A binder has to displace water from its target, which pays off on greasy side chains but is costly on polar ones unless they find new partners. The site here, on a G domain-containing protein from Flavobacteriales, mixes both kinds across helices and loops. Every structure and every effect on binding described below is a computed prediction, not a measurement.

Target: MKKILIVKGVSDAGKSTIINQVNDWVLANYTNTNTITIEGNGVDRYGYIQVGRFRIGFISEGDTYEHVKLRLDELHLLDCDVIVCASRTRLSSFTAVWEFINLHNTVRLTYLHRFINVFFPANTPQTDLVVKELQTWLTGLEKL

Starting minibinder, 64 residues: MFEFDSRVRLSDGSYGVIVSLKDDGVWVLRAPNENASEEELPDMTPENYRFYTRDQVAEVLGKL

Structure prediction before any mutation:
């Protein structure tokens, strides 16, 4: 069973900061990691981390339909076990996320999905709570 | 040609934002007025957006 974790909020809600902190936490918390950057930089991260046998995809920017669709489709083809991505609260980037989920869950449940709402600026105490929630979803990867 | 996240006025006099593009029309999320901000738009639930054919889009007002 694969997982998709979606940090959902408006463009200034600190979504990329949260996702990048989780990315850094995976590198700090697990050994035998290998990071593959497909595109972007330390602020806009798109790629995956291989953790032993498990692959965790990261998309830290989620503002446009085209970028969300293309990046989710690519990470699916790369057989990521978990995808951590961003989405707007509504508008077409949110549509792209739902289209991806519905596409892969129509015949059989492929992705367990979780929306995590962010309503606050980056680097607040609330940021830490969301990062902790994502970490909880990612804990125990070495046991799979 | 229609674009994602465009503000529109519909032939029934209502307003919305294009959230999906199809060959024969568009899905439009309801907006309370022509200048609604993202925060003023409703949640994307089935009762808040509808499919409109090209002929039912009266005017494209700009991008959100």
């Amino acid at each position: 069973m694969k997982k998709i974790l979606i940090v959902k909020g408006v463009s200034d809600a600190g979504k990329s900061t949260i996702i990048n902190q989780v990315n850094d936490w995976v590198l700090a918390n697990y050994t035998n990691t290998n990071t593959i950057t497909i595109e972007g930089n330390g602020v806009d991260r798109y790629g995956y981390i291989q953790v032993g046998r498990f692959r965790i995809g990261f998309i830290s920017e989620g503002d446009t339909y085209e970028h969300v669709k293309l990046r989710l489709d690519e990470l699916h083809l790369l057989d990521c076990d978990v995808i951590v991505c961003a989405s707007r609260t509504r508008l077409s980037s949110f549509t792209a996320v739902w289209e991806f989920i519905n596409l892969h869950n129509t015949v059989r449940l492929t992705y367990l999905h979780r929306f995590i709402n962010v309503f606050f600026p980056a680097n607040t105490p609330q940021t830490d709570l969301v990062v902790k929630e994502l970490q909880t979803w990612l804990t125990g990867l070495e046991k799979l | 040609m229609f674009e994602f996240d465009s503000r529109v006025r519909l032939s029934d006099g209502s307003y919305g934002v294009i959230v999906s593009l199809k060959d024969d029309g568009v899905w439009v999320l309801r907006a309370p007025n022509e200048n609604a901000s993202e925060e003023e738009l409703p949640d994307m639930t089935p009762e808040n957006y509808r499919f409109y054919t090209r002929d039912q889009v009266a005017e494209v007002l700009g991008k959100l």

The starting design, which has no reliable placement on the target, is the first baseline. Each round makes replacements in the binder and compares the result with the current baseline.

The first round is E38V+E39A+D43S, removing three loop acids with no assignable contacts. The predicted effect is negative. The variant also lacks a dependable pose, so no contact explains the loss.

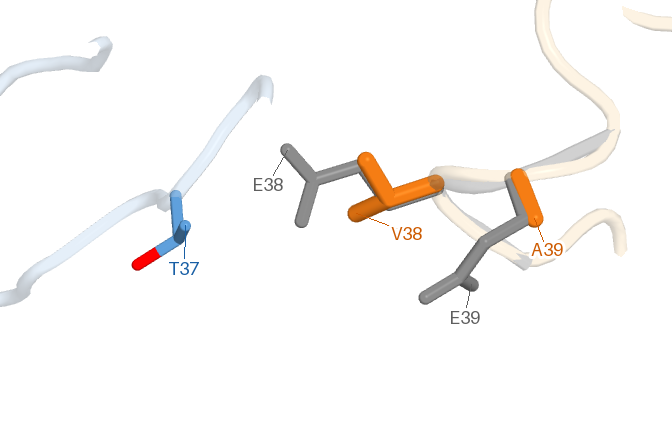
E38V+E39A near target T37, with the old binder laid onto the new pose; old side chains are gray, new ones orange and target residues blue. The close-ups each come from a single predicted structure, whose polar contacts are dashed; the text goes by what most predictions agree on, which may be fewer bonds.

F4M+D43S trades a ring for a flexible chain and again removes an acid, at loop positions with no known partners. This variant is predicted to bind worse, and its placement stays uncertain.

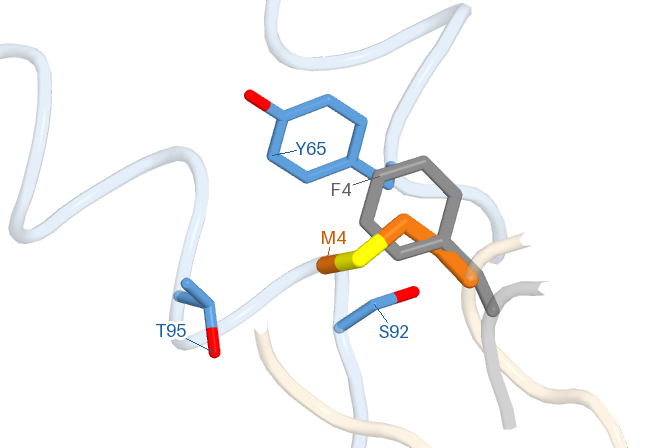
F4M with target Y65, S92 and T95.

F4L+L41F swaps aromatic and aliphatic character between two loop residues, neither with established contacts. Predicted affinity falls. No trustworthy interface emerges to show why.

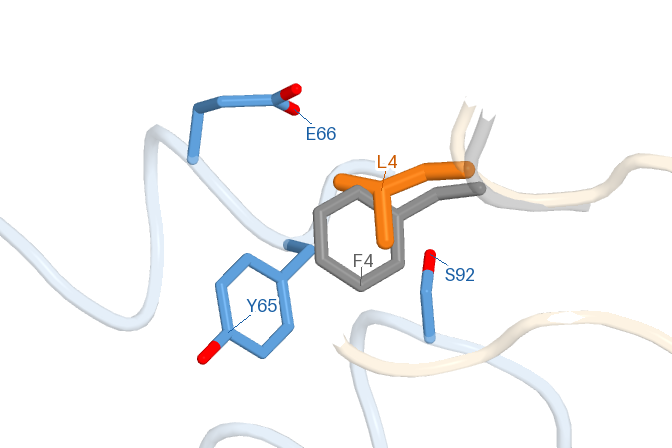
F4L with target Y65, E66 and S92.

F4D+P42W puts a charge at position 4 and a bulky ring in place of a loop proline, likewise without known partners. The pair is predicted to be damaging, and the binder still finds no definite site.

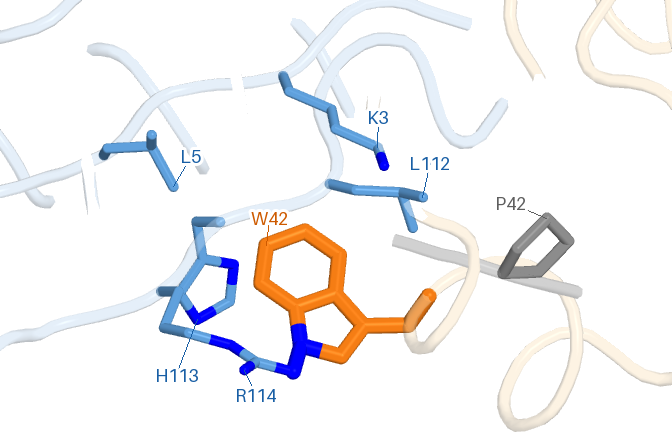
P42W near target K3, L5, L112, H113 and R114, with the old binder laid onto the new pose.

D5N+D43N turns two aspartates, in the first strand and a loop, into neutral amides. Neither has a defined contact. The change is predicted to destabilize the complex, with the pose again unresolved, and the starting design remains the baseline.

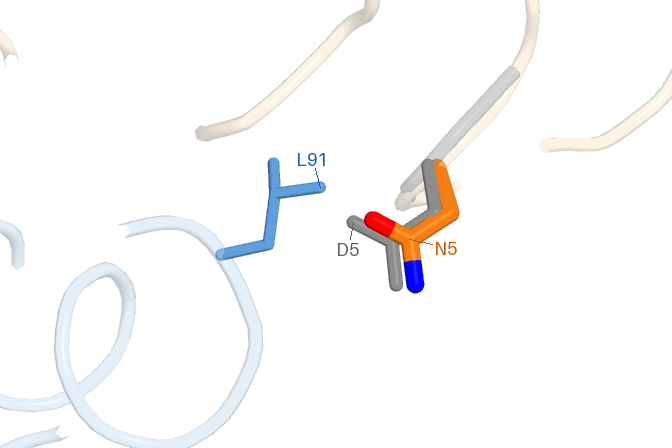
D5N near target L91, with the old binder laid onto the new pose.

F4H+V19I introduces a polar ring at position 4 and enlarges a valine in the second strand, both so far without contacts. The pair is predicted to be advantageous and becomes the baseline. A credible pose now appears: binder H4 lies against target Y65 and S92 and hydrogen bonds to target E66, while the backbone of binder I19 bonds to target T95. Histidine may suit this spot because it packs like a ring yet offers a donor that phenylalanine lacks, although the two replacements are not separated here.

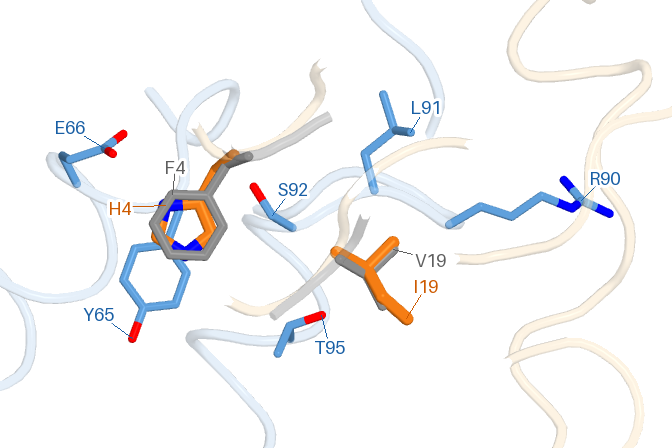
F4H+V19I with target Y65, E66, R90, L91, S92 and T95.

Next comes D5R+M44F. Binder D5 rests on target L91 and hydrogen bonds to both the side chain and backbone of target S92, while loop residue M44 lies against target R90 and F94. Predicted affinity falls sharply, and the pose becomes unreliable. Arginine probably cannot stand in for a short hydrogen-bond acceptor, and a rigid ring may not fit where methionine does. Either could be responsible.

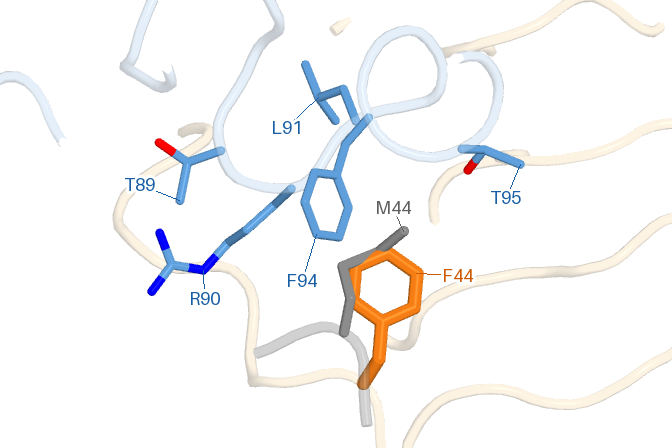
M44F with target T89, R90, L91, F94 and T95, the variant laid onto the earlier pose.

L64A shortens the binder's C-terminal residue, which leans on target L91. The variant is predicted to bind far better and is carried forward. Alanine only grazes that leucine, but binder L29 now packs against target R90, and binder E38 hydrogen bonds to that arginine's backbone. The larger side chain may have kept the binder from settling against this target loop.

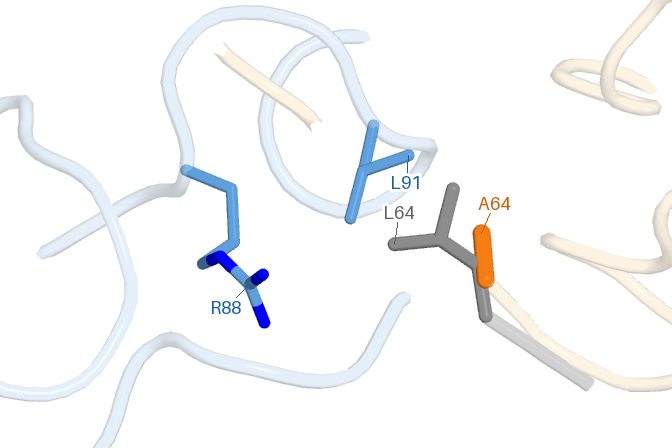
L64A with target R88 and L91.

In R30M+M44I, the arginine in the third strand has no lasting target contact, and the methionine touches target R90 and F94. The predicted effect is positive, giving a new baseline. Binder M30 still has no steady partner, and I44 keeps both of the methionine's. Binder E38 adds packing against target R90, and the backbones of binder E38 and E39 gain hydrogen bonds to it as that of P42 loses one. A stiffer, branched residue may reseat the loop, but M30 could also contribute indirectly.

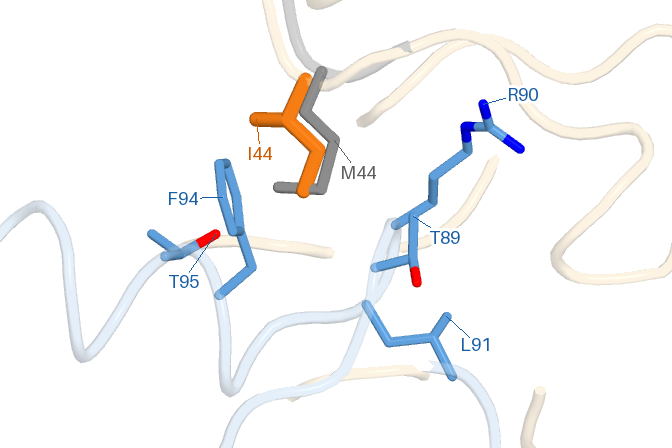
M44I with target T89, R90, L91, F94 and T95.

E39D+Y52F+R54P shortens the glutamate whose backbone bonds to target R90 and alters two residues without steady contacts, in the fourth strand and the following loop. The combination is predicted to be severely damaging. Binder D39 merely brushes target V10 and R90. Binder D5 leaves target L91, L29 leaves target R90, and I19 loses its bond to target T95. New contacts, from binder I19 to target L91 and from the P42 backbone to target R90, do not compensate. The whole interface seems to shift.

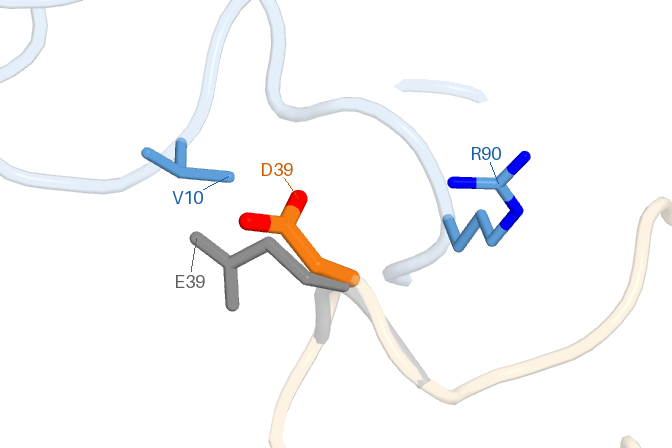
E39D with target V10 and R90.

S20L+Y52F+R54P combines the same two peripheral replacements with one in the second strand, where serine scarcely reaches target T95 and E99. This set is predicted to stabilize the complex, and all three join the baseline. Binder L20 packs against target Y65 and T95, plausibly covering nonpolar surface that serine leaves open, while F52 and P54 make no steady contact. Their presence in both rounds points to E39D as the likely cause of the previous loss, perhaps because aspartate favors a different loop shape.

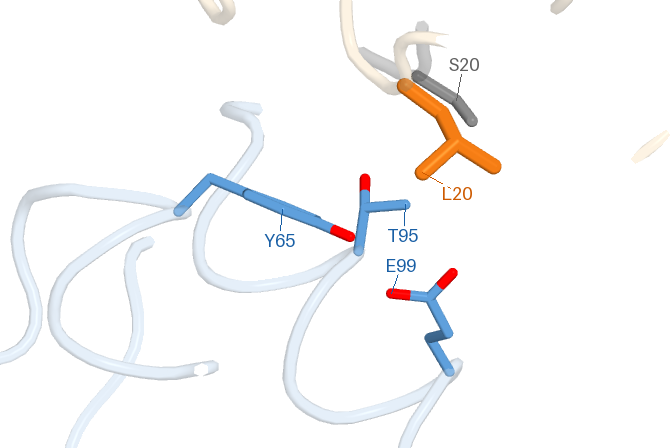
S20L with target Y65, T95 and E99.

H4I replaces the histidine that touches target Y65, S92 and E66. Binding is predicted to be much worse, with no dependable pose left. Isoleucine offers neither a flat ring nor a hydrogen bond. Since designs with phenylalanine, methionine, leucine or aspartate here also lack a firm pose, albeit in other backgrounds, the site probably needs packing and a donor together.

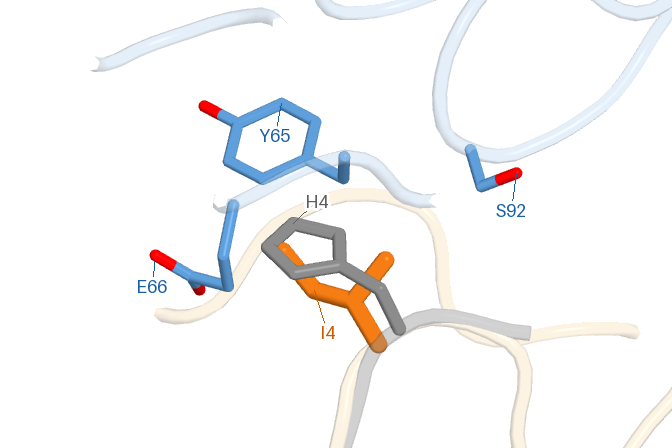
H4I with target Y65, E66 and S92.

V17I adds a methylene to a second-strand residue in marginal contact with target L91. It is predicted to be tolerated, with essentially no change, and the baseline keeps valine. Isoleucine touches the leucine just as lightly, suggesting that the extra bulk buries little.

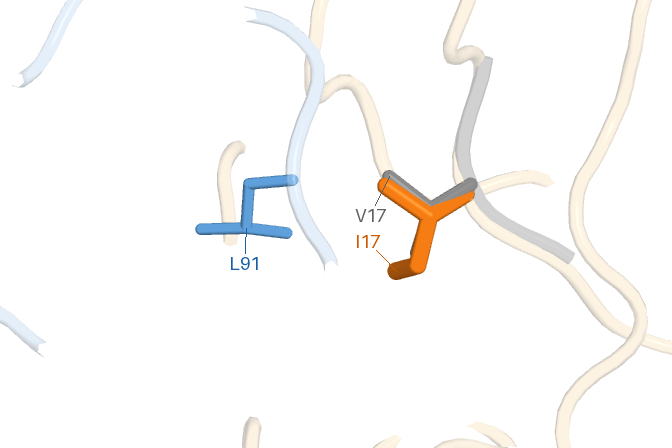
V17I with target L91.

H4I+I44D removes the histidine's contacts with target Y65, S92 and E66 and puts an acid where isoleucine meets target R90 and F94. The predicted effect is strongly negative, and the placement is lost. A carboxylate beside phenylalanine is probably unfavorable, but H4I alone does comparable harm, so this round says little about D44.

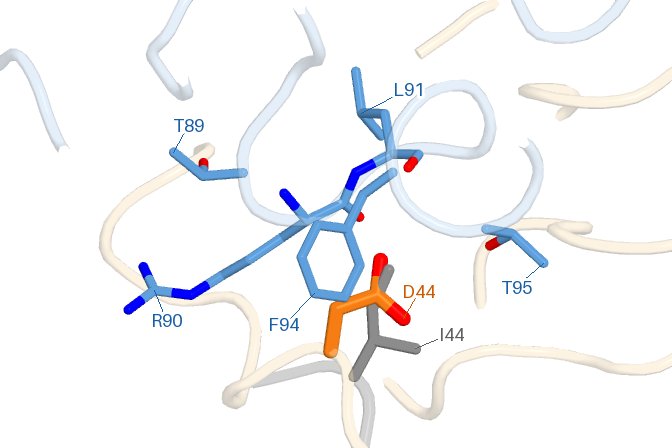
I44D with target T89, R90, L91, F94 and T95, the variant laid onto the earlier pose.

K22A+L29Y+E38Q alters three binder residues. K22, in the second strand, grazes target E99, and L29, in the third, rests on target R90. E38 nestles among target V10, R88, R90 and L91, forming a salt bridge with R88 and hydrogen bonds with T89 and R90. Predicted affinity drops steeply, leaving no reliable pose. Glutamine keeps the length but forfeits the salt bridge, although crowding by tyrosine or loss of the lysine may also matter.

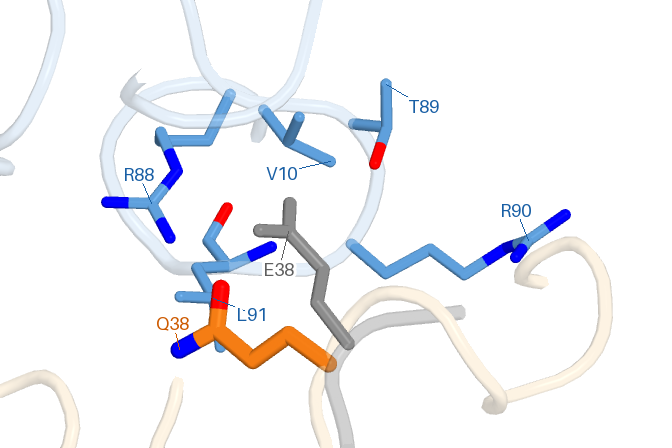
E38Q with target V10, R88, T89, R90 and L91, the variant laid onto the earlier pose.

E38A trims that same glutamate, with its network across target V10 and R88 to L91, to a methyl group. This single replacement is predicted to destabilize the complex greatly, and the pose is again lost. The side chain therefore appears to be an anchor, probably because its carboxylate pairs with the target's arginine and backbone donors at once.

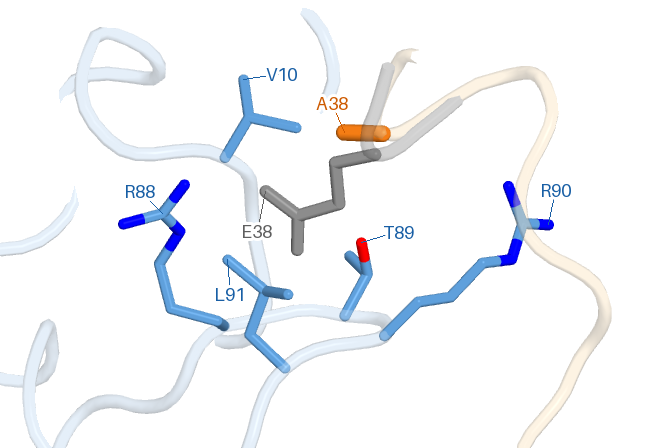
E38A with target V10, R88, T89, R90 and L91, the variant laid onto the earlier pose.

The best design carries F4H+V19I+S20L+R30M+M44I+Y52F+R54P+L64A. It has a confidently modelled interface and is predicted to bind far better than the start.

Final sequence: MFEHDSRVRLSDGSYGVIILLKDDGVWVLMAPNENASEEELPDITPENYRFFTPDQVAEVLGKA

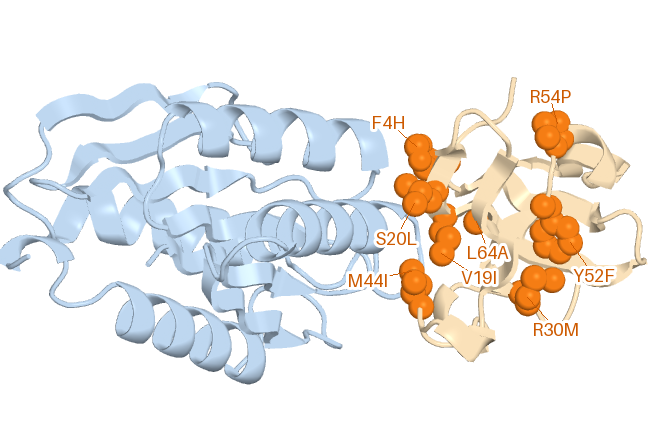
The final complex, with the target pale blue, the binder pale orange and side chains that differ from the start as orange spheres.

The predictions favor a binder with two polar anchors: glutamate at position 38, engaging the target loop from R88 to L91, and histidine at position 4, between target Y65, E66 and S92. Binder D5 supplies a short acceptor for target S92. Target R90 is surrounded by backbone hydrogen bonds from binder E38, E39 and L41, a salt bridge from D43 and packing from L29, L41 and I44. Medium-sized aliphatic residues suit binder position 20, against target Y65 and T95, and position 44, against target F94, while position 64 does better small.

The clearest things to avoid are stripping the side chain from binder position 38 and making position 4 purely hydrophobic. Shortening E39, reversing the charge at position 5 and placing aromatic rings at 29 or 44 also look unfavorable, though each was tested only alongside other replacements.